A minibinder against 5-dehydro-2-deoxygluconokinase

We start with a 63-residue minibinder that lays two helices, joined by a loop, against 5-dehydro-2-deoxygluconokinase from Enterobacterales.

The target sequence is: MMSTQNSLDVVTLGEAMAMFVAAQTGDLAEVESFTKRIAGAELNVAIGLARLGLNVGWVSRIGNDSFGRFTLQQLAKEGVNAQRVTVDGRYPTGFQLKSKNTDGTDPSVEYFRKGSAASHLSTADFDRDYFAGARTCT

The starting binder is: GSEEEEFFAKQAKRVYEVMKEVGEEYGFDITSSEFKKQKKIMAEIYEAIMKKYMEEFKKELNQ

The two are predicted to dock like this:
Amino acid sequence: MMSTQNSLDVVTLGEAMAMFVAAQTGDLAEVESFTKRIAGAELNVAIGLARLGLNVGWVSRIGNDSFGRFTLQQLAKEGVNAQRVTVDGRYPTGFQLKSKNTDGTDPSVEYFRKGSAASHLSTADFDRDYFAGARTCT
Amino acid sequence: GSEEEEFFAKQAKRVYEVMKEVGEEYGFDITSSEFKKQKKIMAEIYEAIMKKYMEEFKKELNQ
Repeated sequence: MMSTQNSLDVVTLGEAMAMFVAAQTGDLAEVESFTKRIAGAELNVAIGLARLGLNVGWVSRIGNDSFGRFTLQQLAKEGVNAQRVTVDGRYPTGFQLKSKNTDGTDPSVEYFRKGSAASHLSTADFDRDYFAGARTCT
Repeated sequence: GSEEEEFFAKQAKRVYEVMKEVGEEYGFDITSSEFKKQKKIMAEIYEAIMKKYMEEFKKELNQ
């Protein structure tokens, strides 16, 4: 059973960002403290599927920086395969600020990801064999 | 069949429970439209994969 190569059920692709969640309500310009979390819509789906017991891979580009290292640490923690995450030292890992709402509406988000490593994802990062990780026999 | 429908109904509940756990741990607002979209995508993917595993099992029984 351990003799097979990388066997994935699903592969997702997207941008991971460090997310700074406001510790106080109010205008983000006024907030002085934040909690750091990992964020990314496709990454959140990957984490959930991994917890459901699937073998999940995630494809992205991250910077050679603390946010990139944070991303890899979170992937390892959740058991998400990161073999196709590229560290692109030319560009930083993106980040975002997220407000704290009190009324159940979606929080506001300010993105700092123009020119990020993940903004340079292209077809070159798409490996059909890795993406089709559910190589299930019919 | 109705057995498949019951199986996937139970799996949908499990998907919701897992997403709720992820949301609580990672600080997501589980009432947000973003959470609901992510949950729907996760459920669709999980169901598709489970259907493939079920079909493989059926083929093995019918050899």

All the structures here are computer predictions, and each outcome is calculated from the modelled interface rather than measured.

The site centres on a target helix that includes V45, G48, L49, R51 and L52. From the binder's first helix, V18 and V22 rest on this surface, while E25 reaches the target's R51 and K77. From the second helix, M42 covers the middle of the site, with I45, Y46, I49 and Y53 extending the interface toward target V10, L54 and D9. We compare each variant with the best design so far, which we call the parent.

1. E25H changes a glutamate on the binder's first helix that forms salt bridges with target R51 and K77, but also lies near the like-charged E78. The variant is predicted to bind more weakly. Histidine makes a backbone hydrogen bond to target R37, and the salt bridges are gone. A mostly neutral side chain should ease the repulsion from E78, but that apparently does not repay the lost attraction. We keep the glutamate.

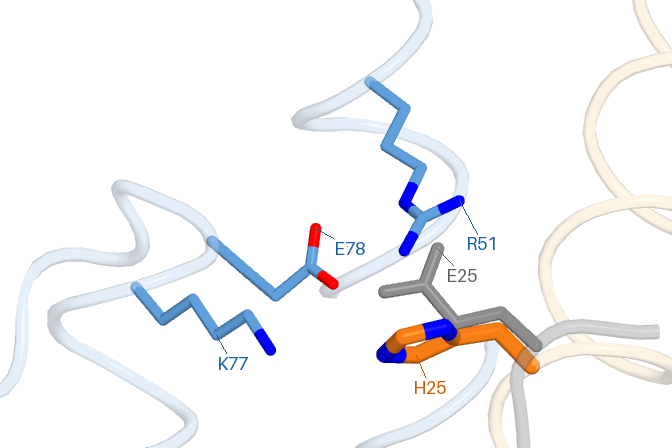
E25H is shown beside target R51, K77 and E78, with the old side chain in gray, the new one in orange and the target's residues in blue. These views use one predicted model apiece and draw its polar contacts as dashes; the text counts only contacts that most of the models share.

2. M42E takes us to the second helix, where methionine lies across target V45, G48, L49 and L52. This mutation is predicted to impair binding severely, and the binder can no longer be placed reliably on the target. The likely cause is buried charge: glutamate would have to shed its water on a nonpolar patch that offers nothing to pair with. The starting design remains the parent.

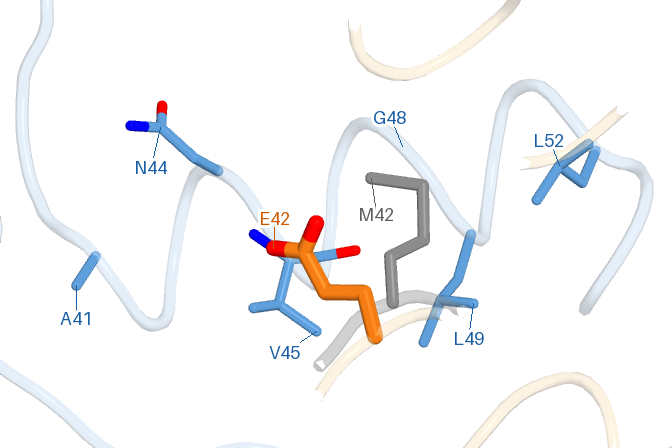
M42E is shown with target A41, N44, V45, G48, L49 and L52.

3. M42L replaces the same methionine, on the same patch from target V45 to L52. The variant ranks better and becomes the parent. Leucine holds on to V45, G48 and L49, although it loses L52, and binder E25 gives up its salt bridge to target K77. The contacts alone do not explain the gain. One possibility is that leucine, which is hydrophobic like methionine but less flexible, sacrifices less freedom as it settles onto the helix.

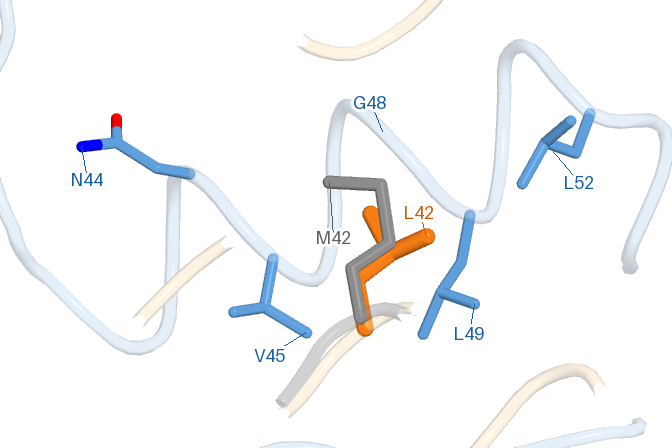
M42L appears among target N44, V45, G48, L49 and L52.

4. Y46R alters a second-helix tyrosine that rests against target L52 and L54. It is expected to reduce affinity sharply, so the tyrosine stays. Arginine finds no lasting partner and the binder shifts. New contacts form, including binder I45 on target V45, but binder Q38 lets go of target A41 and N44. The leucines probably suit a broad aromatic ring much better than a flexible chain with a charged tip.

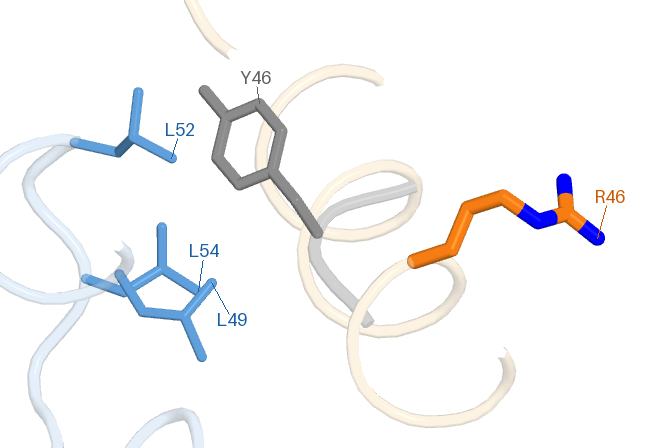
Y46R is drawn alongside target L49, L52 and L54.

5. Y26M swaps out a first-helix tyrosine that touches target I38 and I47 and hydrogen-bonds to E78. Predicted binding is essentially unchanged. Methionine contacts target M19 and I38, without the hydrogen bond. In the binder's loop, F28 leaves target N44, and D29 moves away from the like charge of target D106. These gains and losses may roughly cancel, and we stay with Y26.

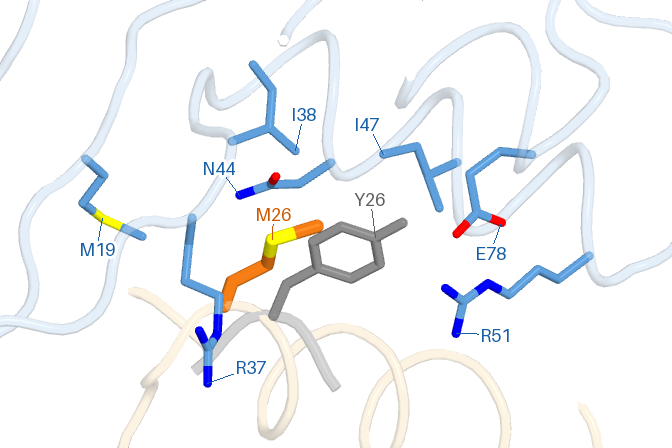
Y26M is shown with nearby target residues, including M19, I38, I47 and E78.

6. E25R reverses the charge of the first-helix glutamate, which in this parent pairs with target R51 and sits near E78. The variant ranks far lower and is dropped. No dependable binding arrangement emerges, so we have no new contacts to inspect. Arginine might in principle pair with E78, but the result suggests that facing the positive R51 matters more.

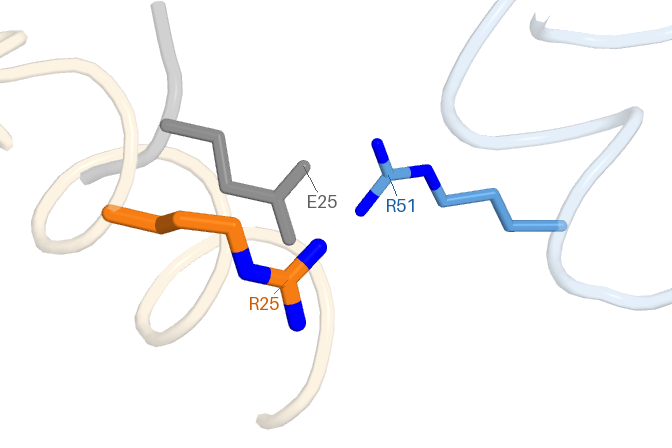
E25R is laid onto the parent's pose, next to target R51.

7. V22I+F28W enlarges two binder residues: V22 on the first helix, touching target I47 and R51, and F28 in the loop, touching target M19, A39 and N44. The pair ranks about level with the parent. Isoleucine keeps the valine's partners, whereas tryptophan retains only N44. Farther away, binder I45 loses target T138 and binder I49 loses target D9. The added bulk seems to bring no net benefit, though we cannot separate the two effects. Neither mutation is kept.

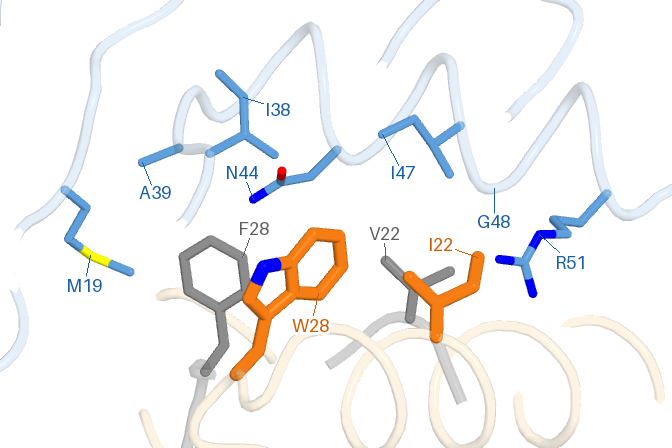
V22I+F28W is shown with target residues including M19, A39, N44, I47 and R51.

8. V18W puts tryptophan in place of a first-helix valine that sits on target G48, R51 and L52. Predicted binding is much weaker, with no trustworthy placement of the binder. Because G48 has no side chain, the binder's helix can approach closely here, and a large indole ring probably cannot fit in the space that valine fills. We retain V18.

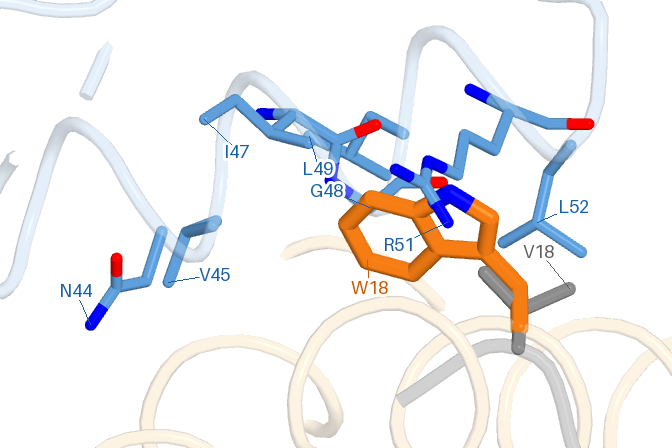
V18W is superimposed on the parent's pose, with target residues including G48, R51 and L52.

9. D29S+Y53K changes a loop aspartate near the target's negative D106, along with a second-helix tyrosine that lies against target D9 and R135 and hydrogen-bonds to both. The ranking hardly moves. Serine makes no stable contact, but the repulsion disappears and binder S33 gains hydrogen bonding to D106. Lysine forms a salt bridge with D9 while approaching the positive R135. The variant may simply trade one charge conflict for another, and the parent stands.

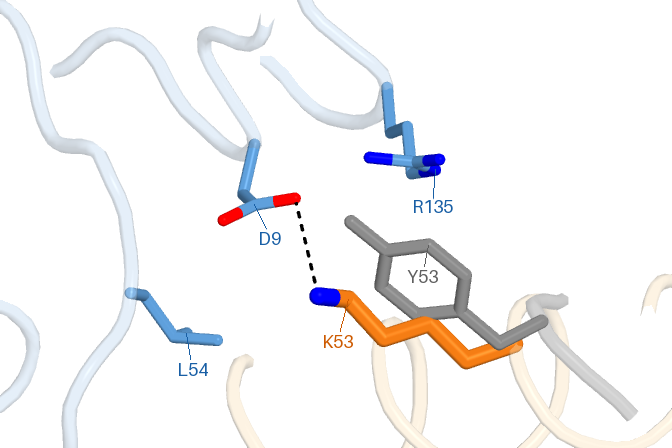
The Y53K mutation is shown with target D9, L54 and R135.

10. I49V trims one carbon from a second-helix isoleucine that contacts target D9, V10, L54 and T136. This is predicted to improve binding, and we carry it forward with M42L. The binder repositions, and valine now meets target L52. Binder E25 recovers its salt bridge with target K77 and binder E34 engages target D106, while some contacts lapse, such as binder V18 on target G48. The benefit may come from letting the whole binder settle differently, more than from the valine's own packing.

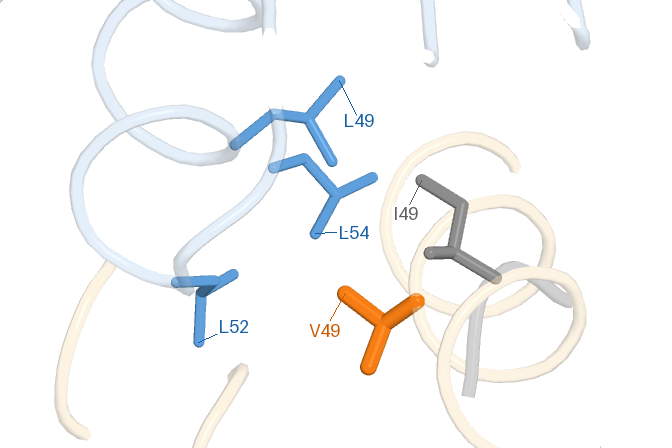
I49V is shown near target L49, L52 and L54, with the old binder laid onto the new pose.

11. V15W replaces a first-helix valine that now only grazes target L52. The variant ranks much worse and is set aside. Tryptophan does press against L52, and binder V18 regains target G48. However, the binder loses its newly acquired links from E25 to target K77 and from E34 to target D106. Making room for the ring plausibly disturbs the fit elsewhere, so a closer local contact need not mean a better interface.

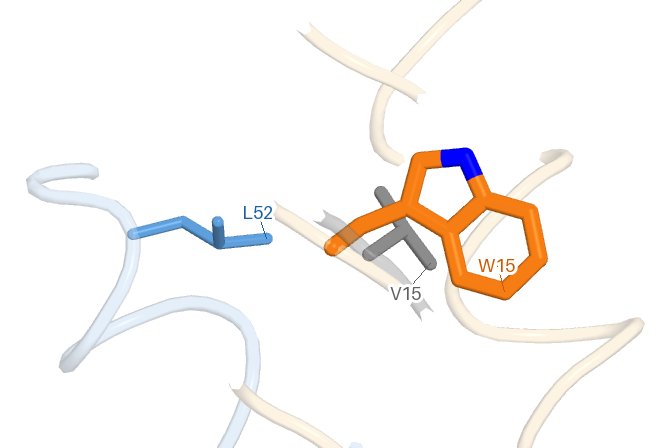
V15W is drawn next to target L52.

12. E25K returns to the first-helix glutamate, which now bridges to target R51 and K77, lies near E78 and makes a backbone hydrogen bond to R37. The lysine variant is predicted to bind far more weakly, and it has no well-defined position on the target. Together with histidine and arginine, it suggests that this site favors a negative charge, and that reversing the charge costs more than removing it. The parent is unchanged.

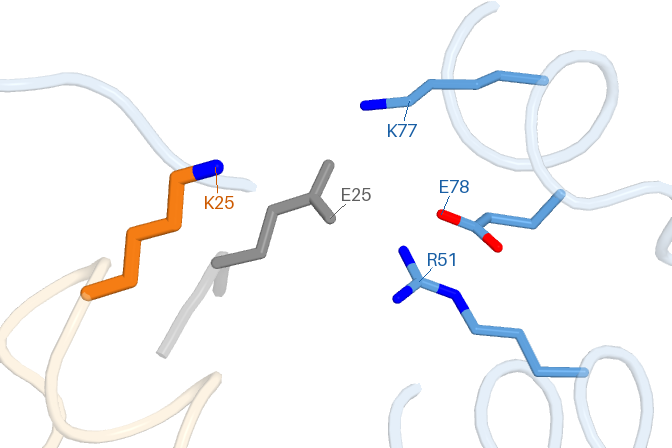
E25K is overlaid on the parent's pose beside target R51, K77 and E78.

13. V15A+E25D shortens two first-helix side chains: the valine that brushes target L52, and the glutamate that contacts target R37, R51 and K77 close to E78. Together they are expected to enhance affinity, and both enter the parent. Alanine still only skims L52. Aspartate keeps just the R51 salt bridge and is no longer close to E78. As the binder shifts, its V18 meets target G48, its M19 meets target N44 and its F28 meets the target's M19, while contacts with target K98 and D106 fall away. Keeping the charge with less repulsion could help, but we cannot credit either mutation alone.

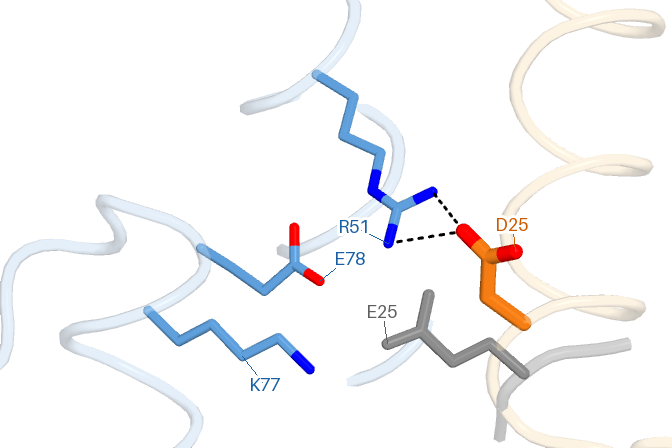
The E25D mutation appears with target R51, K77 and E78.

14. I41T+Y53K changes two second-helix residues, the isoleucine on target V45 and the tyrosine against target D9 and R135. The combination is predicted to impair binding greatly, and we discard it. Threonine still touches V45, but lysine has no consistent partner. The binder moves, undoing the contacts its V18, M19 and F28 have just gained. A polar threonine may sit poorly on the nonpolar V45, although this variant alone cannot tell us which mutation is responsible.

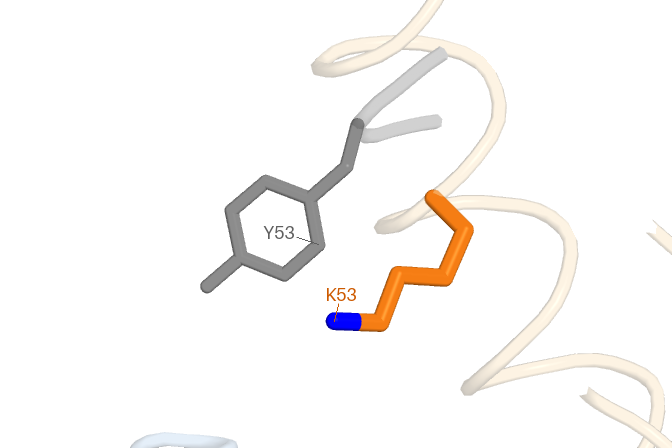
Y53K is shown with the old binder laid onto the new pose and no target residue near enough to draw.

15. T31N exchanges a loop threonine that has no persistent contact with the target. Expected affinity stays about the same. Asparagine does not engage the target either, which probably explains why one small polar residue serves as well as the other. We leave T31 in place.

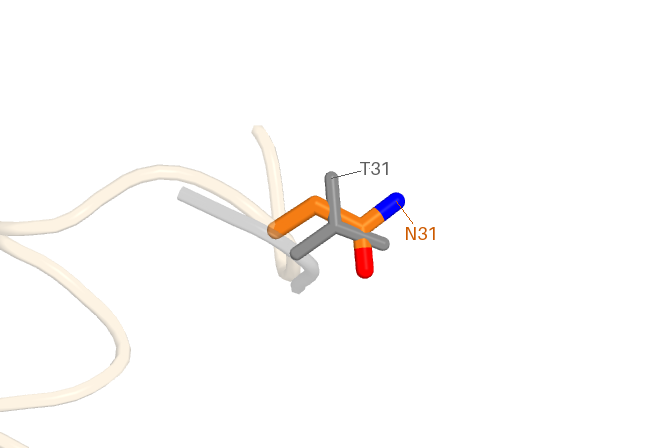
T31N is shown without target residues, as none lies close enough.

16. Y53K, now by itself, replaces the second-helix tyrosine that packs and hydrogen-bonds with target D9 and R135. It ranks on a par with the parent and is not adopted. Lysine forms a salt bridge to D9, which may make up for the tyrosine's lost contacts. Since variant 14 has the same parent, its large drop points to I41T, acting either alone or in combination with the lysine.

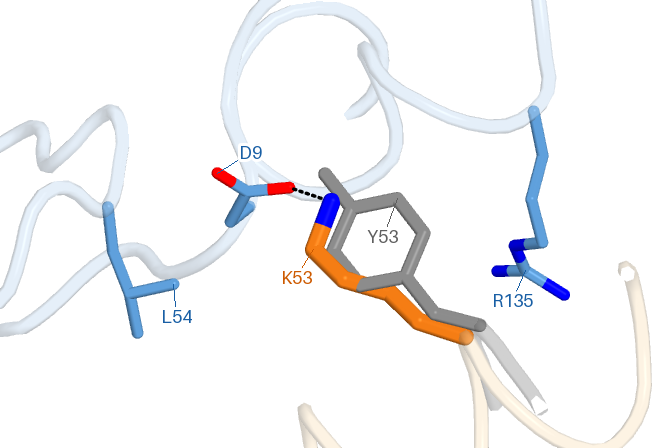
Y53K is drawn with target D9, L54 and R135.

The best design overall is therefore variant 13, which carries V15A+E25D+M42L+I49V. It ranks far higher than the starting design, and its interface is predicted with confidence.

Its sequence is: GSEEEEFFAKQAKRAYEVMKEVGEDYGFDITSSEFKKQKKILAEIYEAVMKKYMEEFKKELNQ

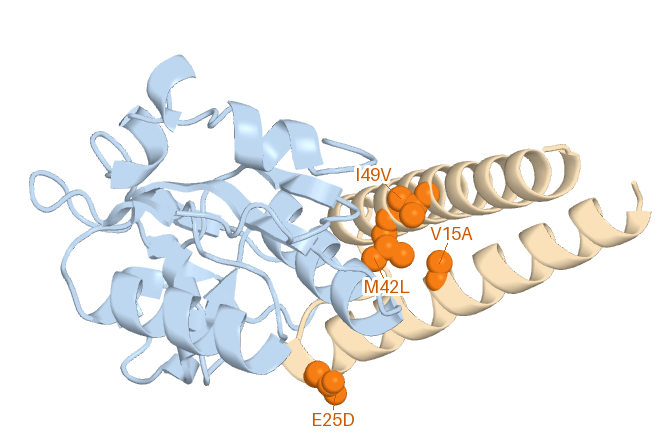
The whole final complex is shown with the target in pale blue, the binder in pale orange and the side chains that differ from the start as orange spheres.

So what does this target want from a binder? The predictions favor compact hydrophobic side chains over the target helix around V45, G48, L49 and L52. On the binder, that means valine at 18, valine or perhaps isoleucine at 22, leucine at 42 and probably isoleucine at 41. Binder I45 extends this surface, though it is never varied. Toward target L54, the predictions prefer tyrosine to arginine at binder position 46, and valine to isoleucine at 49.

Around that core, they favor an acidic residue at binder position 25, facing target R51, with the best design combining aspartate there and alanine at 15. The edges are more forgiving. Binder Y26 and Y53 both pack and form hydrogen bonds, yet methionine at 26 or lysine at 53 ranks similarly. In the binder's loop, an aromatic residue at 28 reaches target N44, while position 31 appears to matter little.

The predictions argue against tryptophan at binder positions 15 and 18, a charge on the nonpolar surface at 42 or 46, a positive residue at 25, and probably a polar one at 41. Even the removal of a single carbon can reseat the modelled binder, so each mutation is best judged across the whole interface.